Q: What surface of the target, a THD domain-containing protein, does this minibinder cover?

A: It covers one side of a long helix and the largely hydrophobic face of neighbouring strands. All structures and binding changes here are computed, not measured.

Q: The target is: MSKTREDMKQSAFQRAQSSLKSFSRRVKREQSSCRAPISFLQLRANTNKQPDRRGNITVIPWTVSAQRGNTISQKENRIVVQEDGYYLVFGQVLFEGQRAFMGYVIQSWSSTEAETRPTELLRCLQDITVGAHDNTCYTAGTVHLLQGDELEMVVPFRPSALISLEADSTFFGLIQLN

The starting binder, our initial parent sequence, is: SKELRRALKELRGYIAVLRMLGHHQVADVLSQLADIMEEYGRKGQEEAVDLIANVALMRMESHERQ

Modelled complex:
């Protein structure tokens, strides 16, 4: 039973993976000929550092995994946008251990307001249940951002909660849409 | 485009298998991404779709490493 179901999953995965990569290759070929590039930034956890604790939050050490264009950049532990627009914001954190409630918030700080209070953009809450194979907390959404806005991921600190720094399992990024 | 329609078809096929196997959280995430890809594909914004597709690939590959 489980071997046959696993073979079915692997076949479906390989077909999906191959088709997505084929589409991506065509787009990149056409992109290099005529289209203006869309800005993109993805950060991944830096495996050469340890998470830092600041009061009641854990600070993930980010490094650039992929980047295109000049309108989205890393500034220390934040992502900065240089153009007004709509962006796809996405984040994923792999939590280690078996905690009932784990999560994070992605929030923004405005450069045009004197406020010291961030705006929550997205949140992810993971409840680990019996039989789950994935302690991964993922969220994504489209948001409107203004020039100079800074985004950060805030992970509540919990003494028994650990964050995996495996680079492909913990990431945080933006895609400029329009 | 033909390539995008094929990619979405195969991605939704993988999503269906994930749901059948009880992996509902990853299936929901991928379904959300597939819906966004389809929307922006209809708008002719295939560069944006490509970036979203790479996010989907990362999620799929992360799941399969578990």
């Amino acid at each position: 039973m489980s071997k046959t179901r696993e073979d079915m999953k692997q076949s479906a995965f390989q077909r999906a993976q191959s088709s997505l990569k084929s589409f991506s290759r065509r787009v990149k070929r056409e992109q290099s000929s005529c289209r203006a590039p869309i800005s993109f930034l993805q950060l991944r956890a830096n495996t050469n550092k340890q998470p830092d604790r600041r009061g009641n939050i854990t600070v993930i050490p980010w490094t650039v995994s992929a980047q295109r264009g000049n309108t989205i950049s890393q500034k220390e532990n934040r992502i900065v946008v240089q153009e007004d627009g709509y962006y796809l914001v996405f984040g994923q954190v792999l939590f280690e251990g078996q905690r009932a409630f784990m999560g994070y918030v992605i929030q923004s700080w405005s450069s045009t307001e004197a406020e010291t209070r961030p705006t929550e953009l997205l949140r992810c809450l993971q409840d680990i249940t019996v039989g789950a194979h994935d302690n991964t907390c993922y969220t994504a959404g489209t948001v409107h951002l203004l020039q100079g806005d800074e985004l950060e991921m805030v992970v509540p600190f919990r003494p028994s909660a650990l964050i995996s720094l495996e680079a492909d399992s913990t990431f945080f990024g933006l895609i400029q849409l329009n | 485009s033909k390539e995008l329609r094929r990619a979405l078809k195969e991605l939704r096929g993988y999503i269906a298998v994930l749901r059948m196997l009880g992996h509902h959280q990853v299936a929901d995430v991928l379904s959300q991404l597939a819906d966004i890809m389809e929307e922006y594909g209809r708008k002719g914004q295939e560069e944006a779709v490509d970036l979203i597709a790479n996010v989907a690939l990362m999620r799929m590959e992360s799941h399969e490493r578990q």

Binder Leu21 touches target Arg5 and Lys9, Leu57 touches target Gln17 and Leu20, and Arg65 touches target Asp168. Does Leu21→Met, Leu57→Asn and Arg65→His qualify as an improvement?

A: It doesn't; predicted binding drops sharply. No reliable complex forms, perhaps because polar asparagine suits target Leu20 poorly.

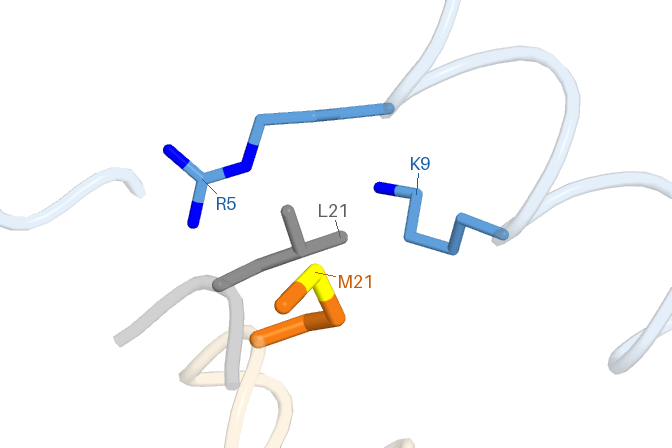
Leu21→Met overlaid on the parent's pose, with the old side chain gray, the new orange, and target Arg5 and Lys9 blue. The close-ups each come from a single predicted structure, whose polar contacts are dashed; the discussion ignores those that don't recur across predictions.

Q: Binder Glu47 meets target Gln31 and Ile38. What do Glu47→Val and Leu57→Trp do to the interaction?

A: They greatly loosen it in the prediction, leaving no dependable placement. Tryptophan may be too bulky here.

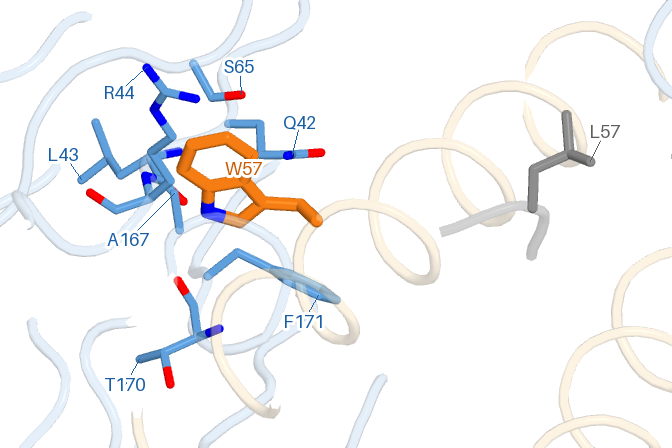
Leu57→Trp overlaid on the parent's pose, with target Gln42, Arg44 and Phe171.

Q: On the target helix, binder Leu4 touches Phe23, Tyr14 touches Ala12, Phe13 and Ala16, and Asp50 bonds to Ser24 and Lys28. Do Leu4→Asn, Tyr14→Phe and Asp50→Glu strengthen binding?

A: No, predicted binding is far weaker. The pose is uncertain, possibly because target Phe23 loses hydrophobic cover.

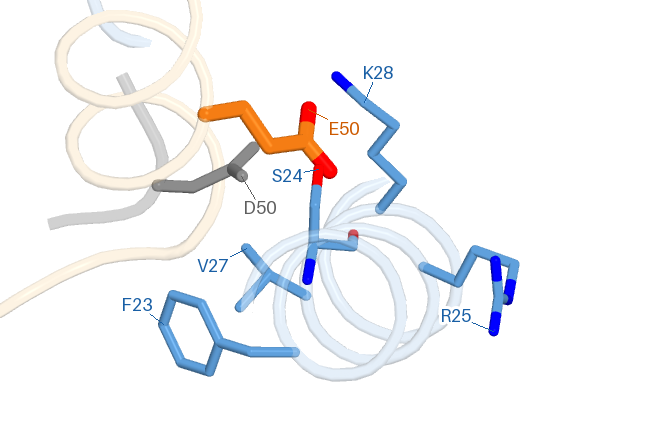
Asp50→Glu overlaid on the parent's pose, near target Ser24 and Lys28.

Q: Is Leu21→Phe with Glu47→Ala, changing the partners of target Lys9 and Ile38, better, worse or tied?

A: Much worse, as modelled, with no settled pose. Both designs replacing Glu47 fare badly, hinting that it matters.

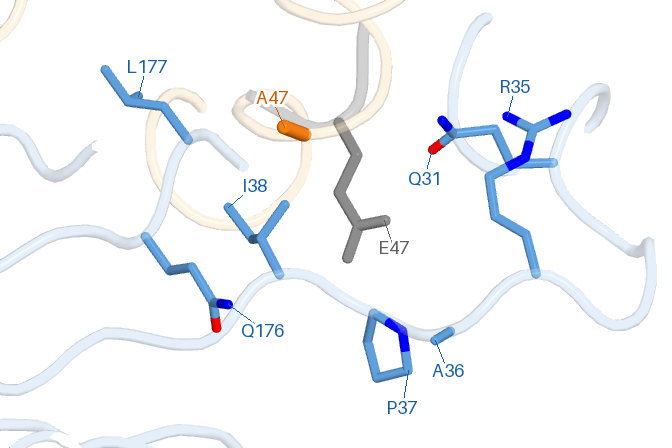
Glu47→Ala near target Gln31, Arg35 and Ile38.

Q: Binder Arg6 grazes target Ser19, and Leu18 contacts target Lys9. Would Arg6→Ser, Leu18→Trp and Asp50→Trp be a gain or a loss?

A: A large predicted loss. Trp18 keeps its contact, while Trp50 reaches target Arg68 but forfeits the Lys28 salt bridge. Contacts elsewhere disappear, suggesting the rings displace the binder.

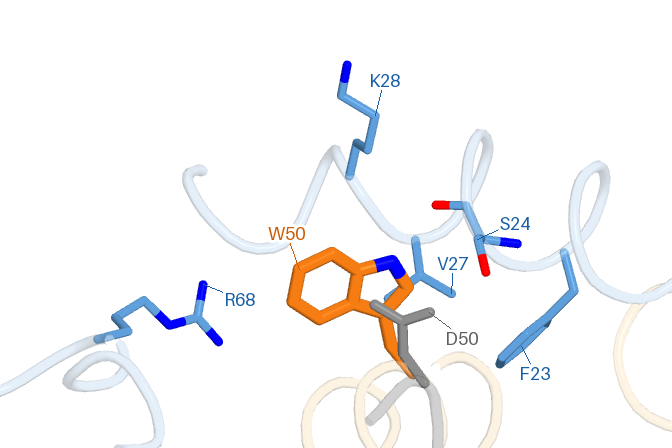
Asp50→Trp among target Ser24, Val27, Lys28 and Arg68.

Q: Binder Val17 rests against target Met8, Lys9 and Ala12, and Ser62 hydrogen-bonds to target Gln92. Do Val17→Lys and Ser62→Leu make the cut?

A: They don't; predicted binding falls. The Ala12 contact and the hydrogen bond both vanish, and either could be responsible.

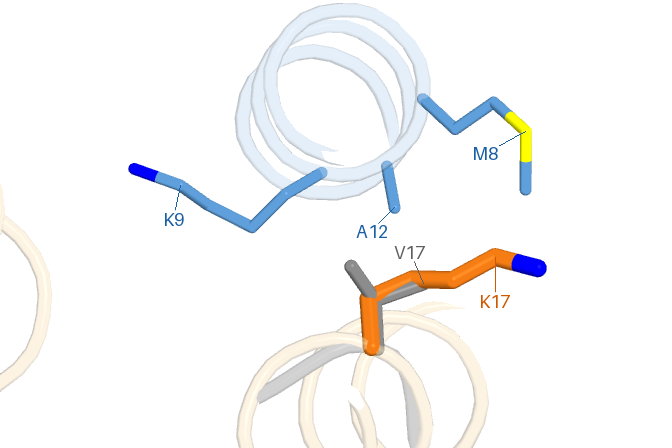
Val17→Lys near target Met8, Lys9 and Ala12, with the parent overlaid on the new pose.

Q: Binder Met37 skims target Leu20, which Leu57 also touches. How do Leu18→Met, Met37→Tyr and Leu57→Tyr affect the interaction?

A: They loosen it severely in the model, and no trustworthy pose emerges. Every Leu57 replacement shares this result, though always alongside other mutations.

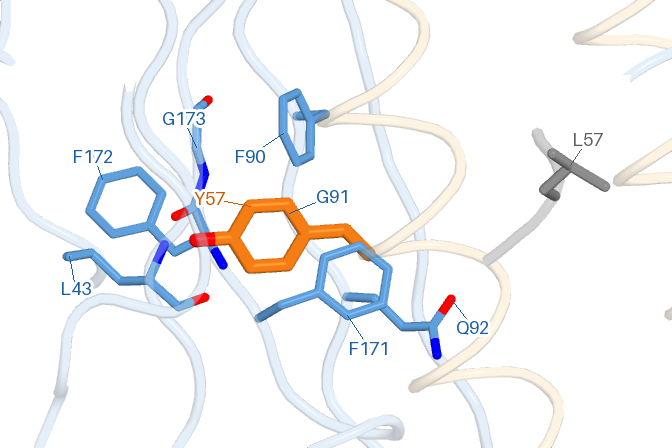
Leu57→Tyr overlaid on the parent's pose, with target Phe90, Gln92 and Phe171.

Q: Binder Gly13 has no lasting contact, and Gln45 brushes target Leu177 and Asn178. Do Gly13→Ala and Gln45→Met strengthen binding?

A: No, predicted binding weakens greatly and the placement becomes unreliable. Such sparse contacts don't explain why.

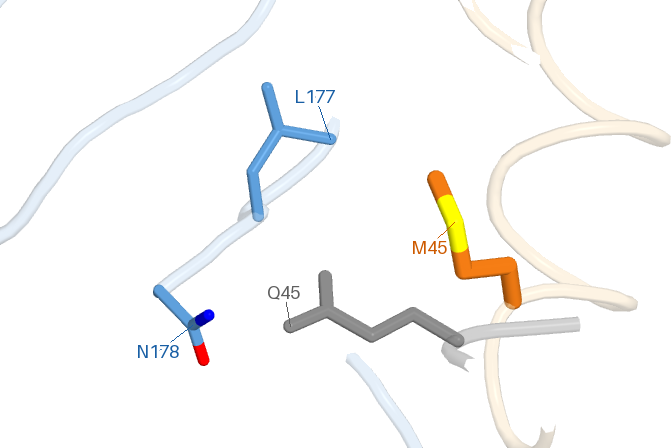
Gln45→Met overlaid on the parent's pose, near target Leu177 and Asn178.

Q: Binder Gln32 bonds to the backbone of target Ala140, and Ala48 just reaches target Ile38 and Leu177. How would you tag Gln32→Ile with Ala48→Ile?

A: Better in the prediction, so this becomes the parent sequence. Ile32 loses the bond, but Ile48 settles against both its neighbours, and binder Val29 gains target Thr139. Fuller hydrophobic packing probably helps.

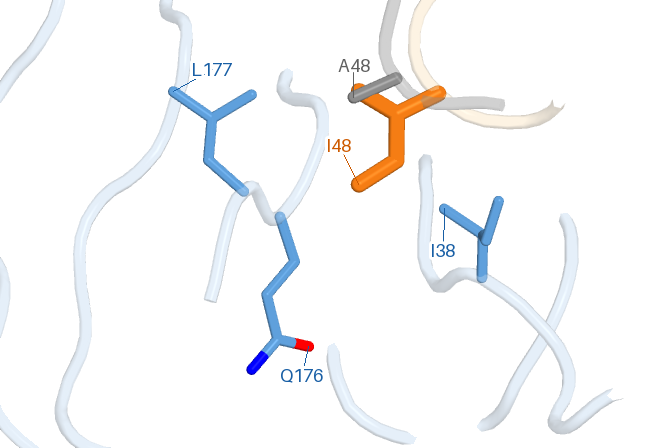
Ala48→Ile beside target Ile38 and Leu177.

Q: Binder Tyr40 touches target Leu177, and Leu51 sits against target Ile38, Phe40 and Ile175. Gain or loss for Val17→Glu, Tyr40→Phe and Leu51→Phe?

A: A heavy computed loss. Glu17 pairs with target Arg5 and Phe51 spreads to target Gln42 and Phe90, but binder Leu33 and Ile48 lose target Leu88 and Leu177. The larger ring may wedge the surfaces apart.

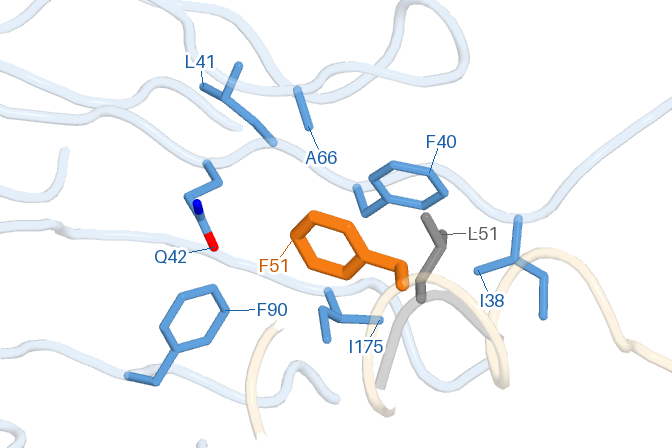
Leu51→Phe among target Phe40, Gln42, Phe90 and Ile175.

Q: Binder Glu46 contacts target Phe23 and Arg26, while Arg59 touches target Tyr138 and bonds to the backbone of Gly91 and Thr139. Do Glu46→Asp, Leu51→Ala and Arg59→Ile qualify?

A: They do; predicted binding rises greatly, making this the parent sequence. Asp46 meets target Val27, Ala51 retains target Ile175, and Ile59 lies against target Tyr138 and Phe171. Smaller side chains may seat the binder's third helix more snugly, though no mutation earns individual credit.

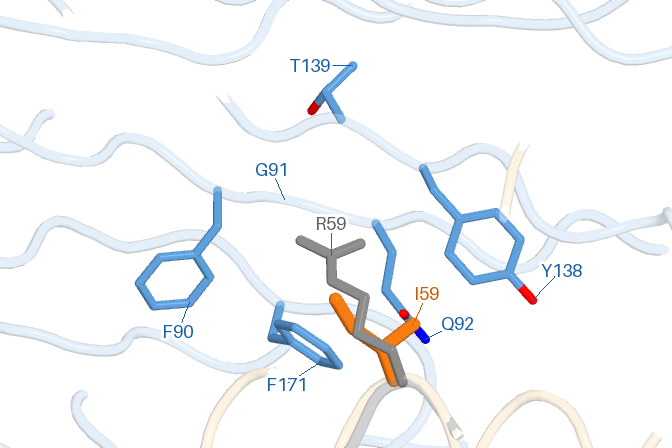
Arg59→Ile beside target Tyr138 and Phe171.

Q: Binder Leu21 now touches target Met1, Arg5 and Lys9, and Gln66 hydrogen-bonds to target Thr136 and Tyr138. What do Leu21→Tyr and Gln66→Leu do?

A: Nothing notable; the modelled interaction holds and the parent sequence stays. Tyr21 bonds to the backbone of target Arg5, and Leu66 moves to target Leu94, perhaps an even trade.

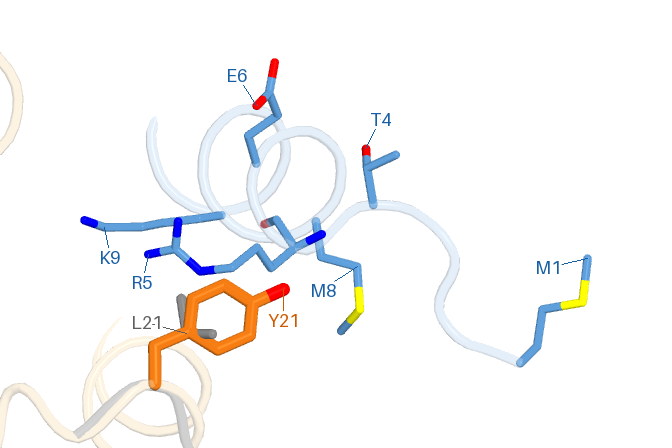
Leu21→Tyr near target Met1, Arg5 and Lys9.

Q: Binder Met20 leans on target Met8. Do Met20→Glu and Gln66→Arg strengthen binding?

A: No, predicted binding stays about the same. Glu20 makes a backbone hydrogen bond with target Arg5, and Arg66 touches target Leu94. Both positions seem tolerant.

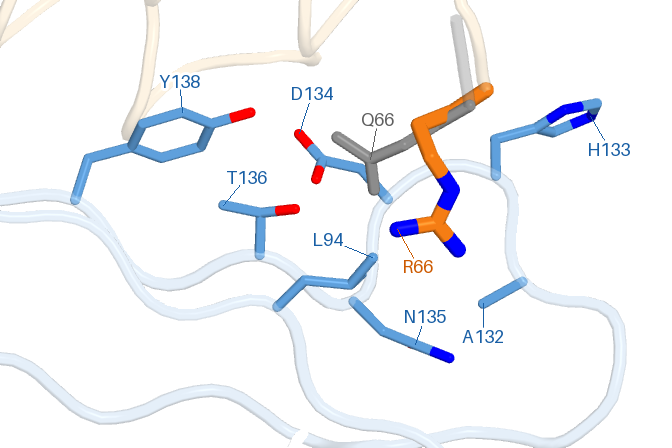
Gln66→Arg near target Leu94, Thr136 and Tyr138.

Q: Binder Gln25 lies against target Cys137 and Tyr138, and Gln45 now grazes target Arg35. Better, worse or tie for Gln25→Glu with Gln45→Asn?

A: A predicted tie. Asn45 has no regular partner, and Glu25 swaps a bond to the target's Tyr138 backbone for one to Gln126, which may compensate.

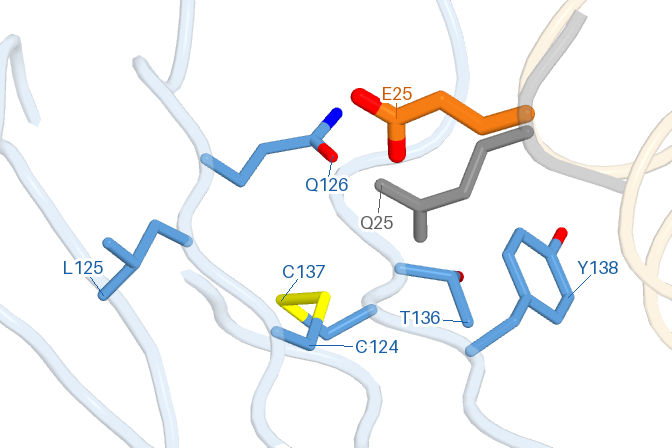
Gln25→Glu near target Gln126, Cys137 and Tyr138.

Q: Binder Met58 touches target Gln42 and shares target Phe171 with Ile59. Would Met58→Arg with Ile59→Arg be a gain or a loss?

A: A steep loss in predicted binding. Arg58 hardly reaches the target, and Arg59 keeps only target Tyr138. Long, charged side chains probably suit this aromatic patch poorly.

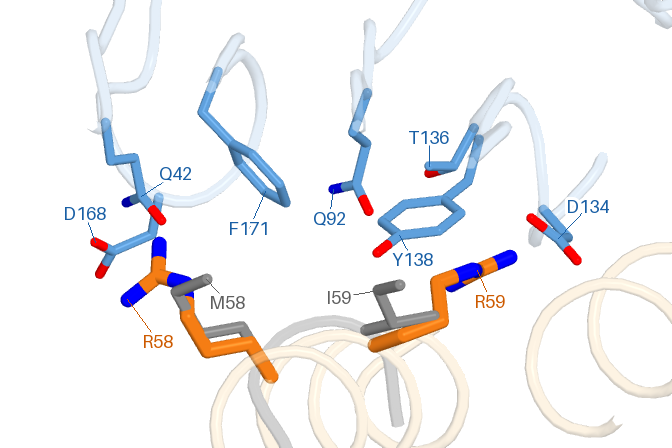
Met58→Arg and Ile59→Arg near target Gln42, Tyr138 and Phe171.

Q: Binder Asp50 pairs with target Lys28, and Glu61 engages target Phe13, Gln17 and Lys21. Do Asp50→Lys and Glu61→Val count as an improvement?

A: They don't; predicted binding is flat. Both residues lose their salt bridges, but contacts with target Ser24, Val27 and Phe13 persist. Those bridges may be dispensable, or offset by binder Glu47 switching to target Arg68.

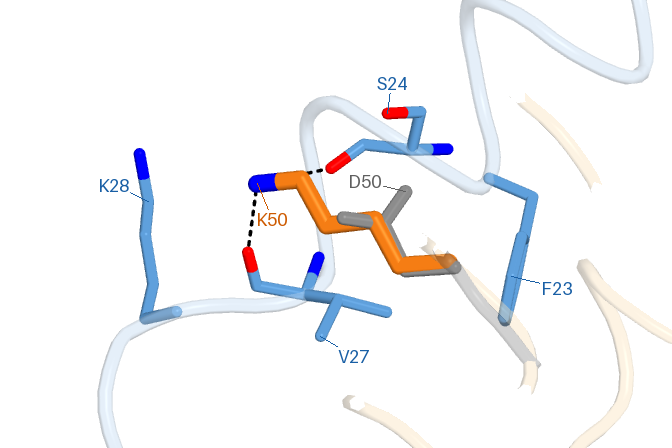
Asp50→Lys beside target Ser24, Val27 and Lys28.

Q: Binder Glu3 pairs with target Arg26, and Ile48 touches target Leu177. What happens with Glu3→Lys, Leu21→Gly and Ile48→Glu?

A: Little; the computed interaction holds. Lys3 bonds to target Ser22, Gly21 loses contact, and Glu48 pairs with target Arg35. New polar contacts may balance the lost packing.

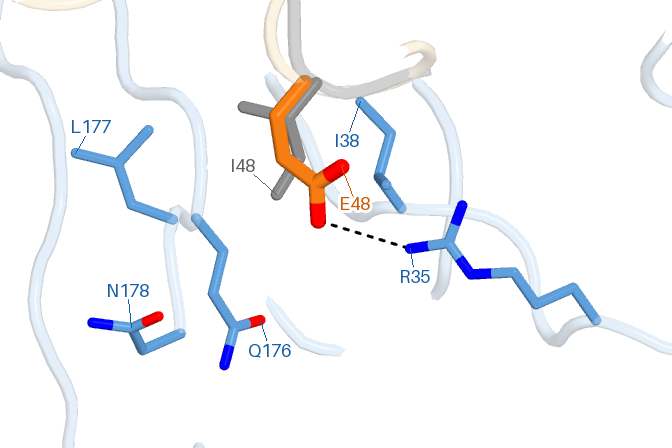
Ile48→Glu near target Arg35, Ile38 and Leu177.

Q: Binder Lys2 brushes target Arg26, and Ala7 contacts target Ser19 and Leu20. Do Lys2→Tyr and Ala7→Ile strengthen binding?

A: No, expected binding is about level. Tyr2 has no stable contact, and Ile7 takes over target Phe23 from binder Leu4, apparently an even exchange.

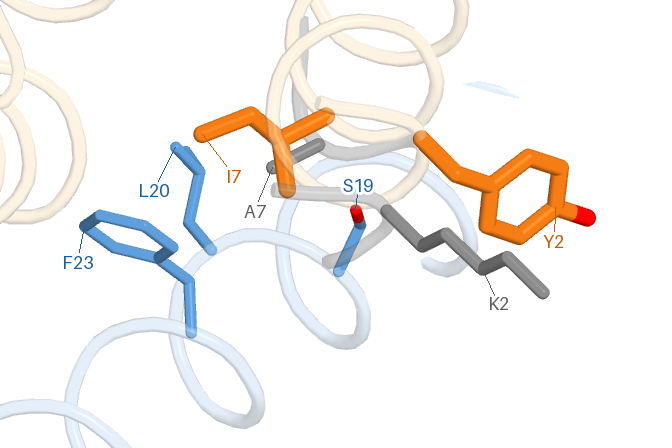
Lys2→Tyr and Ala7→Ile with target Ser19, Leu20 and Phe23.

Q: Which design is best overall?

A: The one carrying Gln32→Ile, Glu46→Asp, Ala48→Ile, Leu51→Ala and Arg59→Ile, predicted to bind far better than the start: SKELRRALKELRGYIAVLRMLGHHQVADVLSILADIMEEYGRKGQDEIVDAIANVALMIMESHERQ

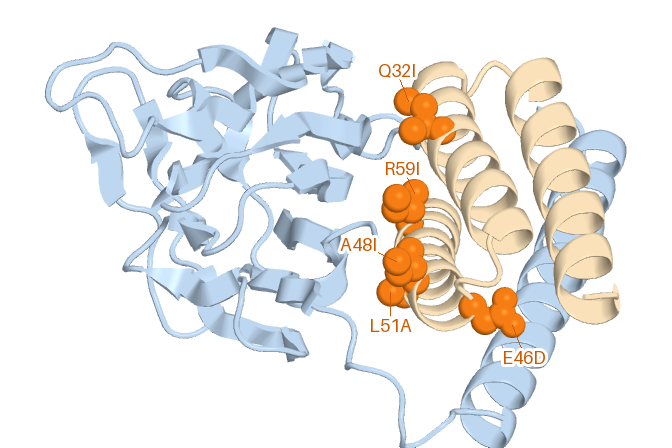
The final complex, with the target pale blue, the binder pale orange and side chains differing from the start as orange spheres.

Q: What does this target want from a binder?

A: The predictions favor nonpolar side chains of modest size on the target's strands: binder Ala51 against Ile175, and Met58 and Ile59 over the Tyr138 and Phe171 patch. Along the target helix, they favor keeping binder Leu57 and Val17. Near target Arg35 and Ile38, binder Glu47 looks worth retaining, while position 48 accepts isoleucine or glutamate. Binder positions 20, 25 and 66 appear more forgiving.

They disfavor aromatic bulk at binder positions 50, 51 and 57, charge at 17, and paired arginines at 58 and 59. Since every design combines mutations, each preference remains an inference.